# Side-chain swaps in a nanobody against a PPPDE domain-containing protein

The target is a PPPDE domain-containing protein from Aspergillaceae.

Target sequence: MPTKAYIAVYIGDPVDFTKYRHTALFFEFPSYSLLMHITGAQGFFEFQKQEDYDPRNSRKLASLIKVDDISDSFTPTSIESIVSTTPIRNGRADRDWNCHNWVGEALNRLIEAGSLEFSKREAAVDKMIDICMEARHEE

Starting nanobody, numbered sequentially along its chain: QVQLVESGGGLVQAGDSLRLSCAASGRIISRLGMGWFRQAPGKERERVASINPSGDSTDYADSVKGRFTISRDNAKRTLYLQMNTLKPEDTAVYYCAARFNSLYHYWGQGTQVTVSS

A model of the two together, with the target as the first chain:
Amino acid sequence: MPTKAYIAVYIGDPVDFTKYRHTALFFEFPSYSLLMHITGAQGFFEFQKQEDYDPRNSRKLASLIKVDDISDSFTPTSIESIVSTTPIRNGRADRDWNCHNWVGEALNRLIEAGSLEFSKREAAVDKMIDICMEARHEE
Amino acid sequence: QVQLVESGGGLVQAGDSLRLSCAASGRIISRLGMGWFRQAPGKERERVASINPSGDSTDYADSVKGRFTISRDNAKRTLYLQMNTLKPEDTAVYYCAARFNSLYHYWGQGTQVTVSS
Repeated sequence: MPTKAYIAVYIGDPVDFTKYRHTALFFEFPSYSLLMHITGAQGFFEFQKQEDYDPRNSRKLASLIKVDDISDSFTPTSIESIVSTTPIRNGRADRDWNCHNWVGEALNRLIEAGSLEFSKREAAVDKMIDICMEARHEE
Repeated sequence: QVQLVESGGGLVQAGDSLRLSCAASGRIISRLGMGWFRQAPGKERERVASINPSGDSTDYADSVKGRFTISRDNAKRTLYLQMNTLKPEDTAVYYCAARFNSLYHYWGQGTQVTVSS
């Protein structure tokens, strides 16, 4: 009945350095699943989604972090709309902005809609950062 | 888990200097970028200055360039803001923050700076 919300953290490519680790949002709805993230190079990020894709089947998955359950009073369409409209920052002033920022902001927007608890978002993002930092630090 | 605690705020006269400190804890702090933010009553919080993990790259808001200097001592896990030539418009609560890339996730509770004319 409720939607299960997760952060998916992927190992870095071509080398598993922290700066190459990637994060996405993964939702398990009652009847299908949805991965949402931004992809591309700095300044050229684009929103992407994949229906019925399970991160657990990926050899690149470092961790699947449970955020919370979302009440079924929030439809899959409403959740997708909130997440997919999260602003993408491709400006010259946003050189350090990337997928981790987007994930954090999308979760904030779910909180603003009333679908997610602030404490759950904070714990999940803290763990996301720890998992990314388990990779080697580049110099 | 990262925790941040600011100190060094107070009441000063226009033209005075103050140095803010931020004591940081947590095993990952030396790998995080850090920054100072401020919020005046009725205004949105704004970035004042930022510094990368190694301390060799800094950036400043235009309103404080040439007057404020951000620095960090990773051995002491401490972030600093040297504020010179203070003006009444610098009056605000100042917050220490730490970021993963550009994601500011860890915040202190703030320290009040009041500059009287």

Every structure and outcome described here is computed rather than measured.

## Variant 1: p.Arg31Lys/p.Ser102Gly

With these swaps in CDR1 and CDR3, predicted binding is essentially unchanged, and the starting design stays. Lys31 still touches target Met133 but lacks arginine's hydrogen bonds to target Thr18 and the Met133 backbone. Gly102 loses serine's hydroxyl, yet its backbone bonds to target Asp96 and Asn101, and binder Leu103 now meets that asparagine. These contacts may offset the losses.

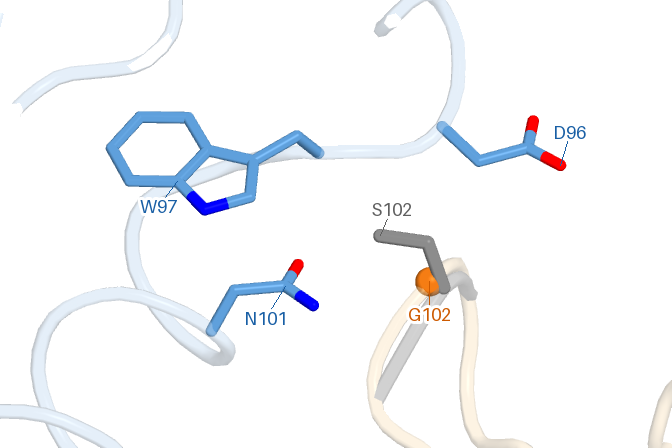
The p.Ser102Gly swap beside target Asp96, Trp97 and Asn101, with the old side chain gray, the new residue orange and the target blue. Only one of the repeated predictions is pictured each time, with dashes for its possible hydrogen bonds; the discussion ignores those that don't recur across predictions.

## Variant 2: p.Ile28Arg/p.His105Gln

Computed binding goes up, making this the best design so far. In CDR1, Arg28 rests against target Met133 as isoleucine did. In CDR3, Gln105 keeps histidine's contacts with target Val125 and Ile129 and adds hydrogen bonds to target Arg121 and the Glu122 backbone. Those bonds may help, but neither swap can be credited alone.

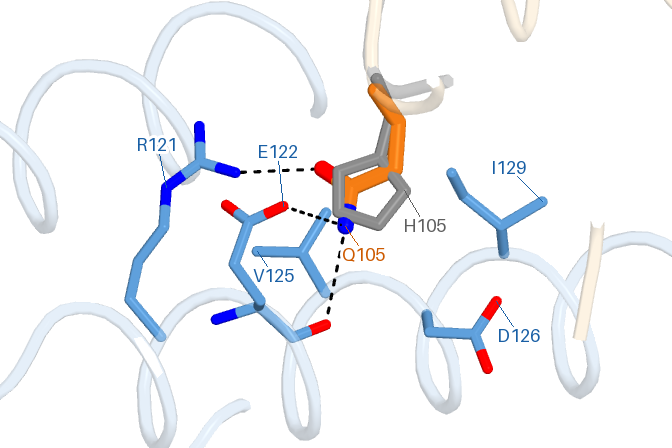
The p.His105Gln swap among target Arg121, Glu122, Val125, Asp126 and Ile129.

## Variant 3: p.Leu32Phe/p.Phe100Ser

This variant is far less likely to bind, by the model, and is discarded. Beforehand, CDR1 Leu32 touches target Met133, while CDR3 Phe100 nestles among target Thr18, His100, Ile129, Cys132 and Met133. The variant cannot be placed reliably on the target. Serine probably leaves this largely nonpolar site unfilled, though the bulkier Phe32 could also interfere.

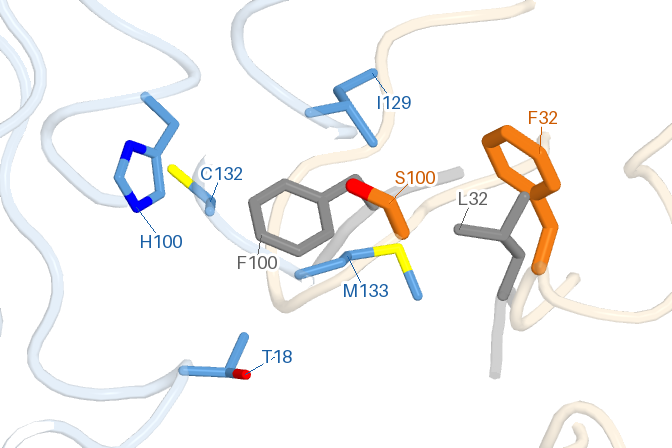
The p.Leu32Phe/p.Phe100Ser swaps near target Thr18, His100, Ile129, Cys132 and Met133.

## Variant 4: p.Asp56Ser

Predicted binding is about the same, so this CDR2 swap is not kept. Neither aspartate nor serine holds a lasting contact with the target, which may explain the indifference. Hydrogen bonds appear from binder Arg28 to the target's Met133 backbone and from binder Arg31 to target His137, without evident benefit.

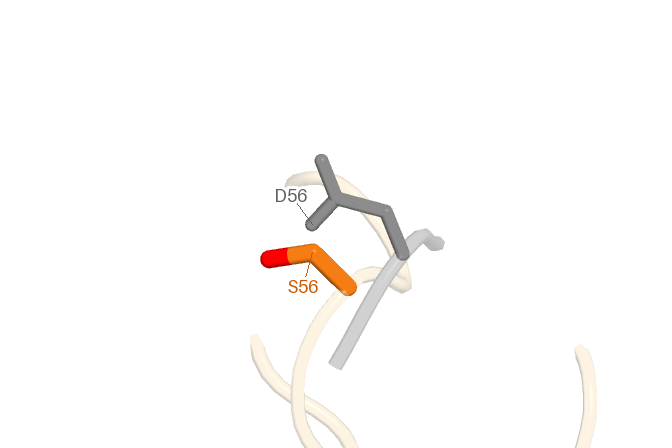
The p.Asp56Ser swap, with no target residue near enough to draw.

## Variant 5: p.Asn101Leu

Predicted binding is improved, and this CDR3 swap is carried forward. The binder's asparagine only grazes target Asp96, Asn98 and His100, and leucine similarly brushes target Lys19, Asn98 and His100. Nearby, binder Leu103 gains contact with target His100. A nonpolar side chain may help the loop settle, although such light contacts do not fully explain the gain.

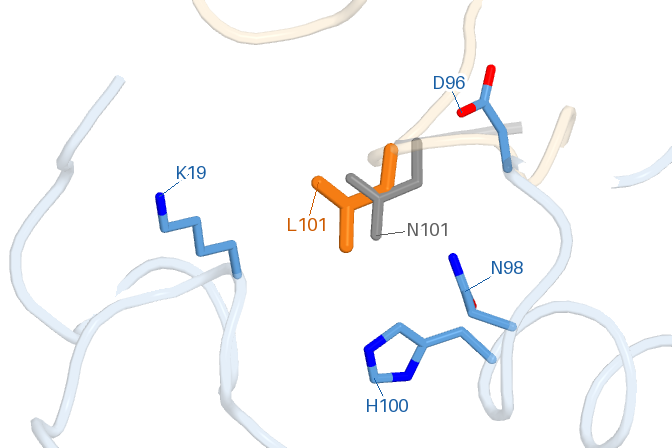
The binder's p.Asn101Leu swap near target Lys19, Asp96, Asn98 and His100.

## Variant 6: p.Arg28Lys/p.Leu103Tyr

Computed binding goes down, and both swaps are dropped. In CDR1, Lys28 stays against target Met133 and forms salt bridges with target Asp126 and Asp130. In CDR3, Tyr103 hydrogen-bonds to target Arg121 but gives up leucine's contact with target His100, while binder Gln105 loses its bond to the target's Glu122 backbone. The larger ring may disturb the loop, but the two effects cannot be separated.

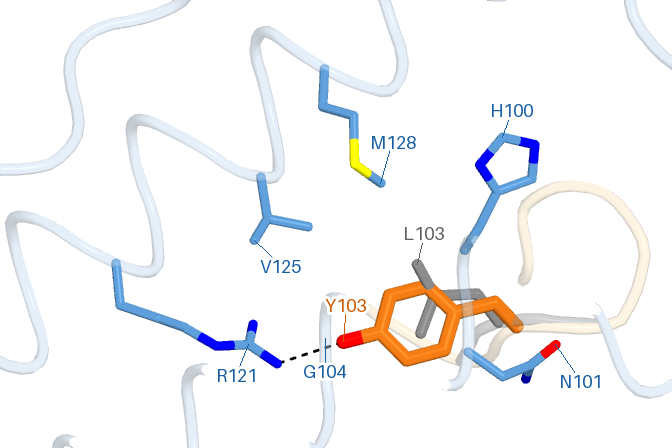
The p.Leu103Tyr swap with target residues including His100, Asn101, Gly104 and Arg121.

## Variant 7: p.Tyr106Lys

Predicted binding is greatly reduced, so tyrosine stays in CDR3. Tyr106 hydrogen-bonds to target Asp126 and lies against both that residue and Ile129. Lysine forms a salt bridge with the aspartate but loses the packing. An exposed charge pair, competing with water, is probably a poor substitute for a ring covering nonpolar surface.

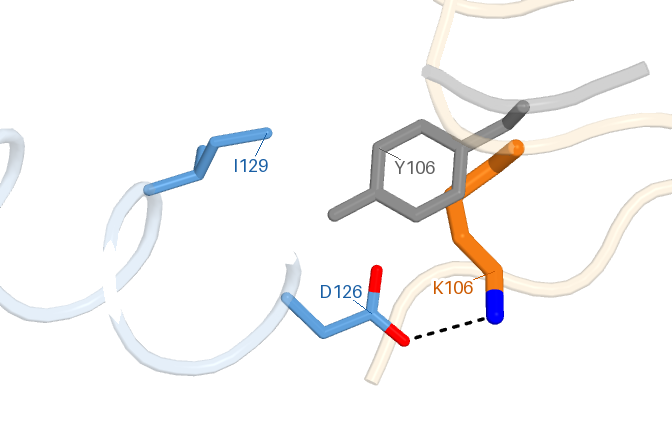
The p.Tyr106Lys swap beside target Asp126 and Ile129.

## Variant 8: p.Gln105Glu

Computed binding goes down sharply, and this CDR3 swap is rejected. Gln105 hydrogen-bonds to target Arg121 and Glu122, including the latter's backbone, whereas the variant has no dependable bound arrangement. Glutamate has a similar shape but cannot donate a hydrogen bond, and its charge is probably repelled by target Glu122 and Asp126.

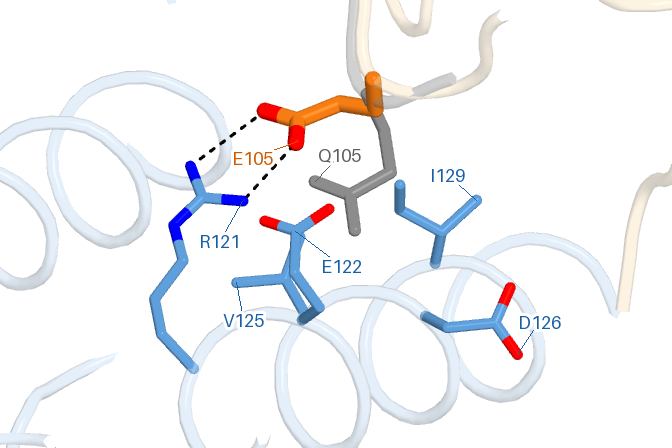
The p.Gln105Glu swap among target Arg121, Glu122, Val125, Asp126 and Ile129.

## Variant 9: p.Gln105Met

Methionine at the same position makes the nanobody less likely to bind, by the model, and is not adopted. It lies along target Glu122, Val125, Asp126 and Ile129 but makes none of glutamine's hydrogen bonds. This partly charged helix face seems to prefer a side chain with some polarity.

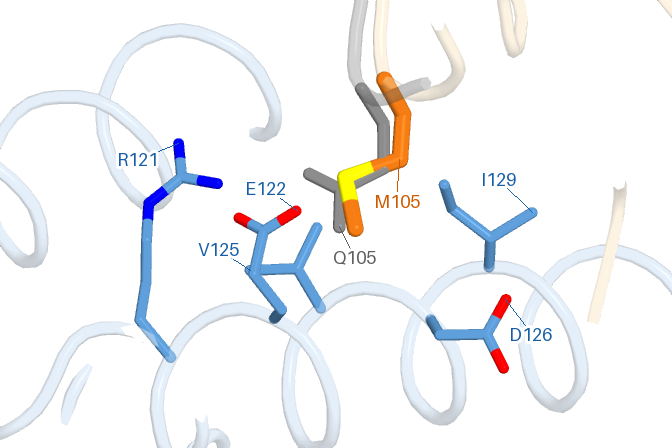
The p.Gln105Met swap beside target Arg121, Glu122, Val125, Asp126 and Ile129.

## Variant 10: p.Ser102His

Predicted binding is much reduced by this CDR3 swap, so serine remains. Its hydroxyl bonds to the target's Asp96 backbone and to target Asn98 and Asn101. Histidine still touches that aspartate and keeps the backbone bond to target Asn101, but the side-chain bonds vanish. Since glycine is tolerated in variant 1, bulk is a likelier problem than the missing hydroxyl alone.

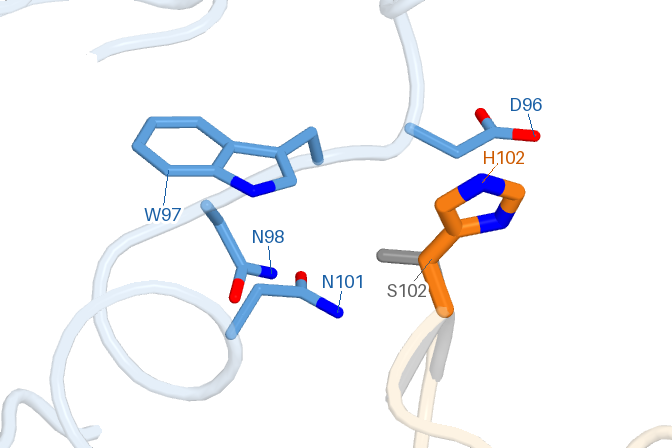
The p.Ser102His swap near target Asp96, Trp97, Asn98 and Asn101.

## Variant 11: p.Ile29Val/p.Gln105His

This variant is more likely to bind, by the model, and becomes the best design so far. Neither isoleucine nor valine at CDR1 position 29 steadily touches the target. The restored His105 lacks glutamine's bond to target Arg121, but keeps the one to the Glu122 backbone and spreads across target Glu122, Val125, Asp126 and Ile129. Variant 2 gains while making the opposite swap, also in a pair, so these results do not establish whether histidine or glutamine is preferable.

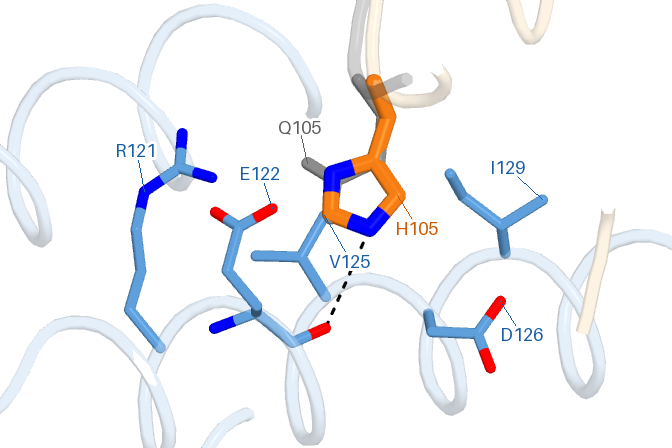
The p.Gln105His swap among target Arg121, Glu122, Val125, Asp126 and Ile129.

## Variant 12: p.Phe100Gly/p.Ser102Val

Computed binding goes down steeply, and these CDR3 swaps are set aside. No trustworthy placement emerges, so only the old contacts offer clues. Glycine removes the ring lying against target Ile129, Cys132 and Met133, while valine puts a branched, nonpolar group where serine bonds to target Asp96 and Asn101. Either could be costly.

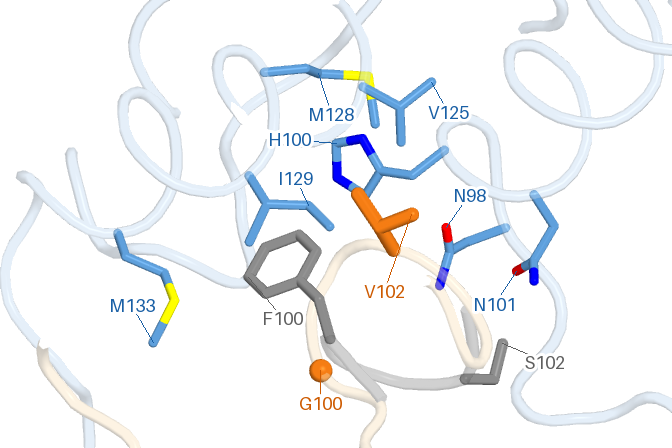
The p.Phe100Gly/p.Ser102Val variant laid onto the earlier design's pose, near target Asn98, His100, Asn101, Ile129 and Met133.

## Variant 13: p.Arg31Lys/p.His105Val

Predicted binding is strongly reduced, and neither swap is kept. In CDR1, Lys31 touches only target His137, losing arginine's bonds to target Thr18 and the Met133 backbone. In CDR3, Val105 reaches target Val125 and Ile129 but no longer Glu122 or Asp126. Binder Arg28 also loses a salt bridge with target Asp130. Lysine's tolerance in variant 1 casts suspicion on valine, although the backgrounds differ.

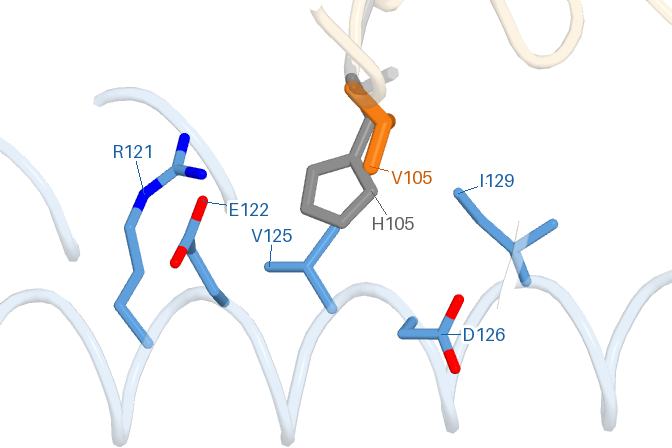
The p.His105Val swap beside target Arg121, Glu122, Val125, Asp126 and Ile129.

## Variant 14: p.Ser102Asn/p.Leu103Ala

By the model, this CDR3 variant is far less likely to bind, and it is dropped. Asn102 touches target Asp96 without serine's hydrogen bonds. Ala103 only skims target Asn101, whereas leucine leans on it and on target His100. Binder His105 also loses contact with target Glu122 and Asp126, suggesting a disturbance that spreads along the loop.

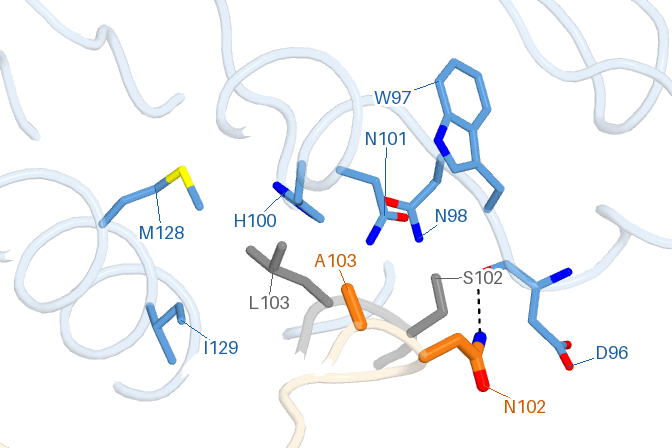
The p.Ser102Asn/p.Leu103Ala swaps with target residues including Asp96, Trp97, His100 and Asn101.

## Variant 15: p.Phe100Met

Computed binding goes down a long way, so phenylalanine stays in CDR3. Methionine reaches target Ile129 and Met133 but misses Thr18, His100 and Cys132. Binder Leu32 parts from target Met133, and binder Ser102 loses its side-chain bond to target Asn101. New contacts, including a salt bridge from binder Arg99 to target Asp96, do not compensate. The site appears to need the ring's broad shape as well as its hydrophobicity.

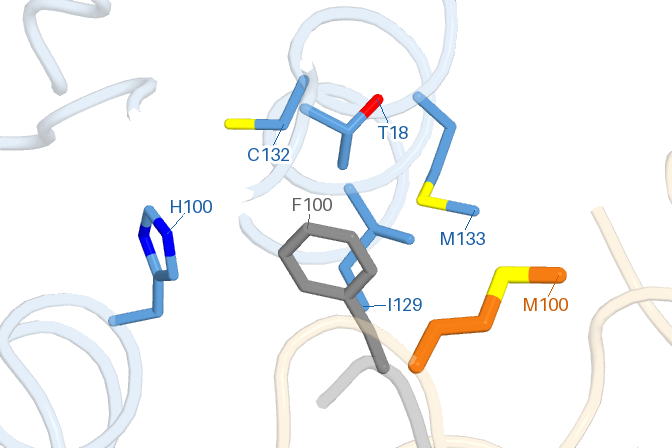
The p.Phe100Met swap among target Thr18, His100, Ile129, Cys132 and Met133.

## The final design: p.Ile28Arg/p.Ile29Val/p.Asn101Leu

Variant 11 is the best overall, with a confidently modelled interface and predicted binding greatly improved over the start.

Final sequence: QVQLVESGGGLVQAGDSLRLSCAASGRRVSRLGMGWFRQAPGKERERVASINPSGDSTDYADSVKGRFTISRDNAKRTLYLQMNTLKPEDTAVYYCAARFLSLYHYWGQGTQVTVSS

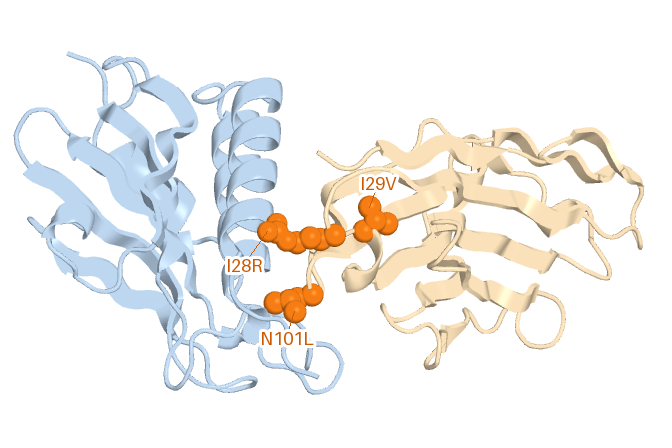
The whole final complex, with the target pale blue, the binder pale orange and side chains that differ from the start as orange spheres.

## What the predictions favor

CDR3 carries much of the modelled interface. The predictions favor an aromatic Phe100 against target Ile129, Cys132 and Met133, and a small residue such as Ser102 beside target Asp96 and Asn101. Leucine is preferred at binder position 101 and, on evidence from paired swaps only, at 103. Along the target helix bearing Glu122 and Asp126, binder position 105 suits histidine or glutamine, and 106 suits tyrosine, all able to combine packing with hydrogen bonding.

In the favored CDR1, Arg28, Arg31 and Leu32 gather around target Met133, and binder Arg27 and Arg28 pair with target Asp130, though their separate contributions are untested.

The predictions disfavor removing the ring at binder position 100 or 106, adding bulk at 102, and placing an acidic or purely nonpolar side chain at 105. New salt bridges do not rescue the variants here that give up existing packing.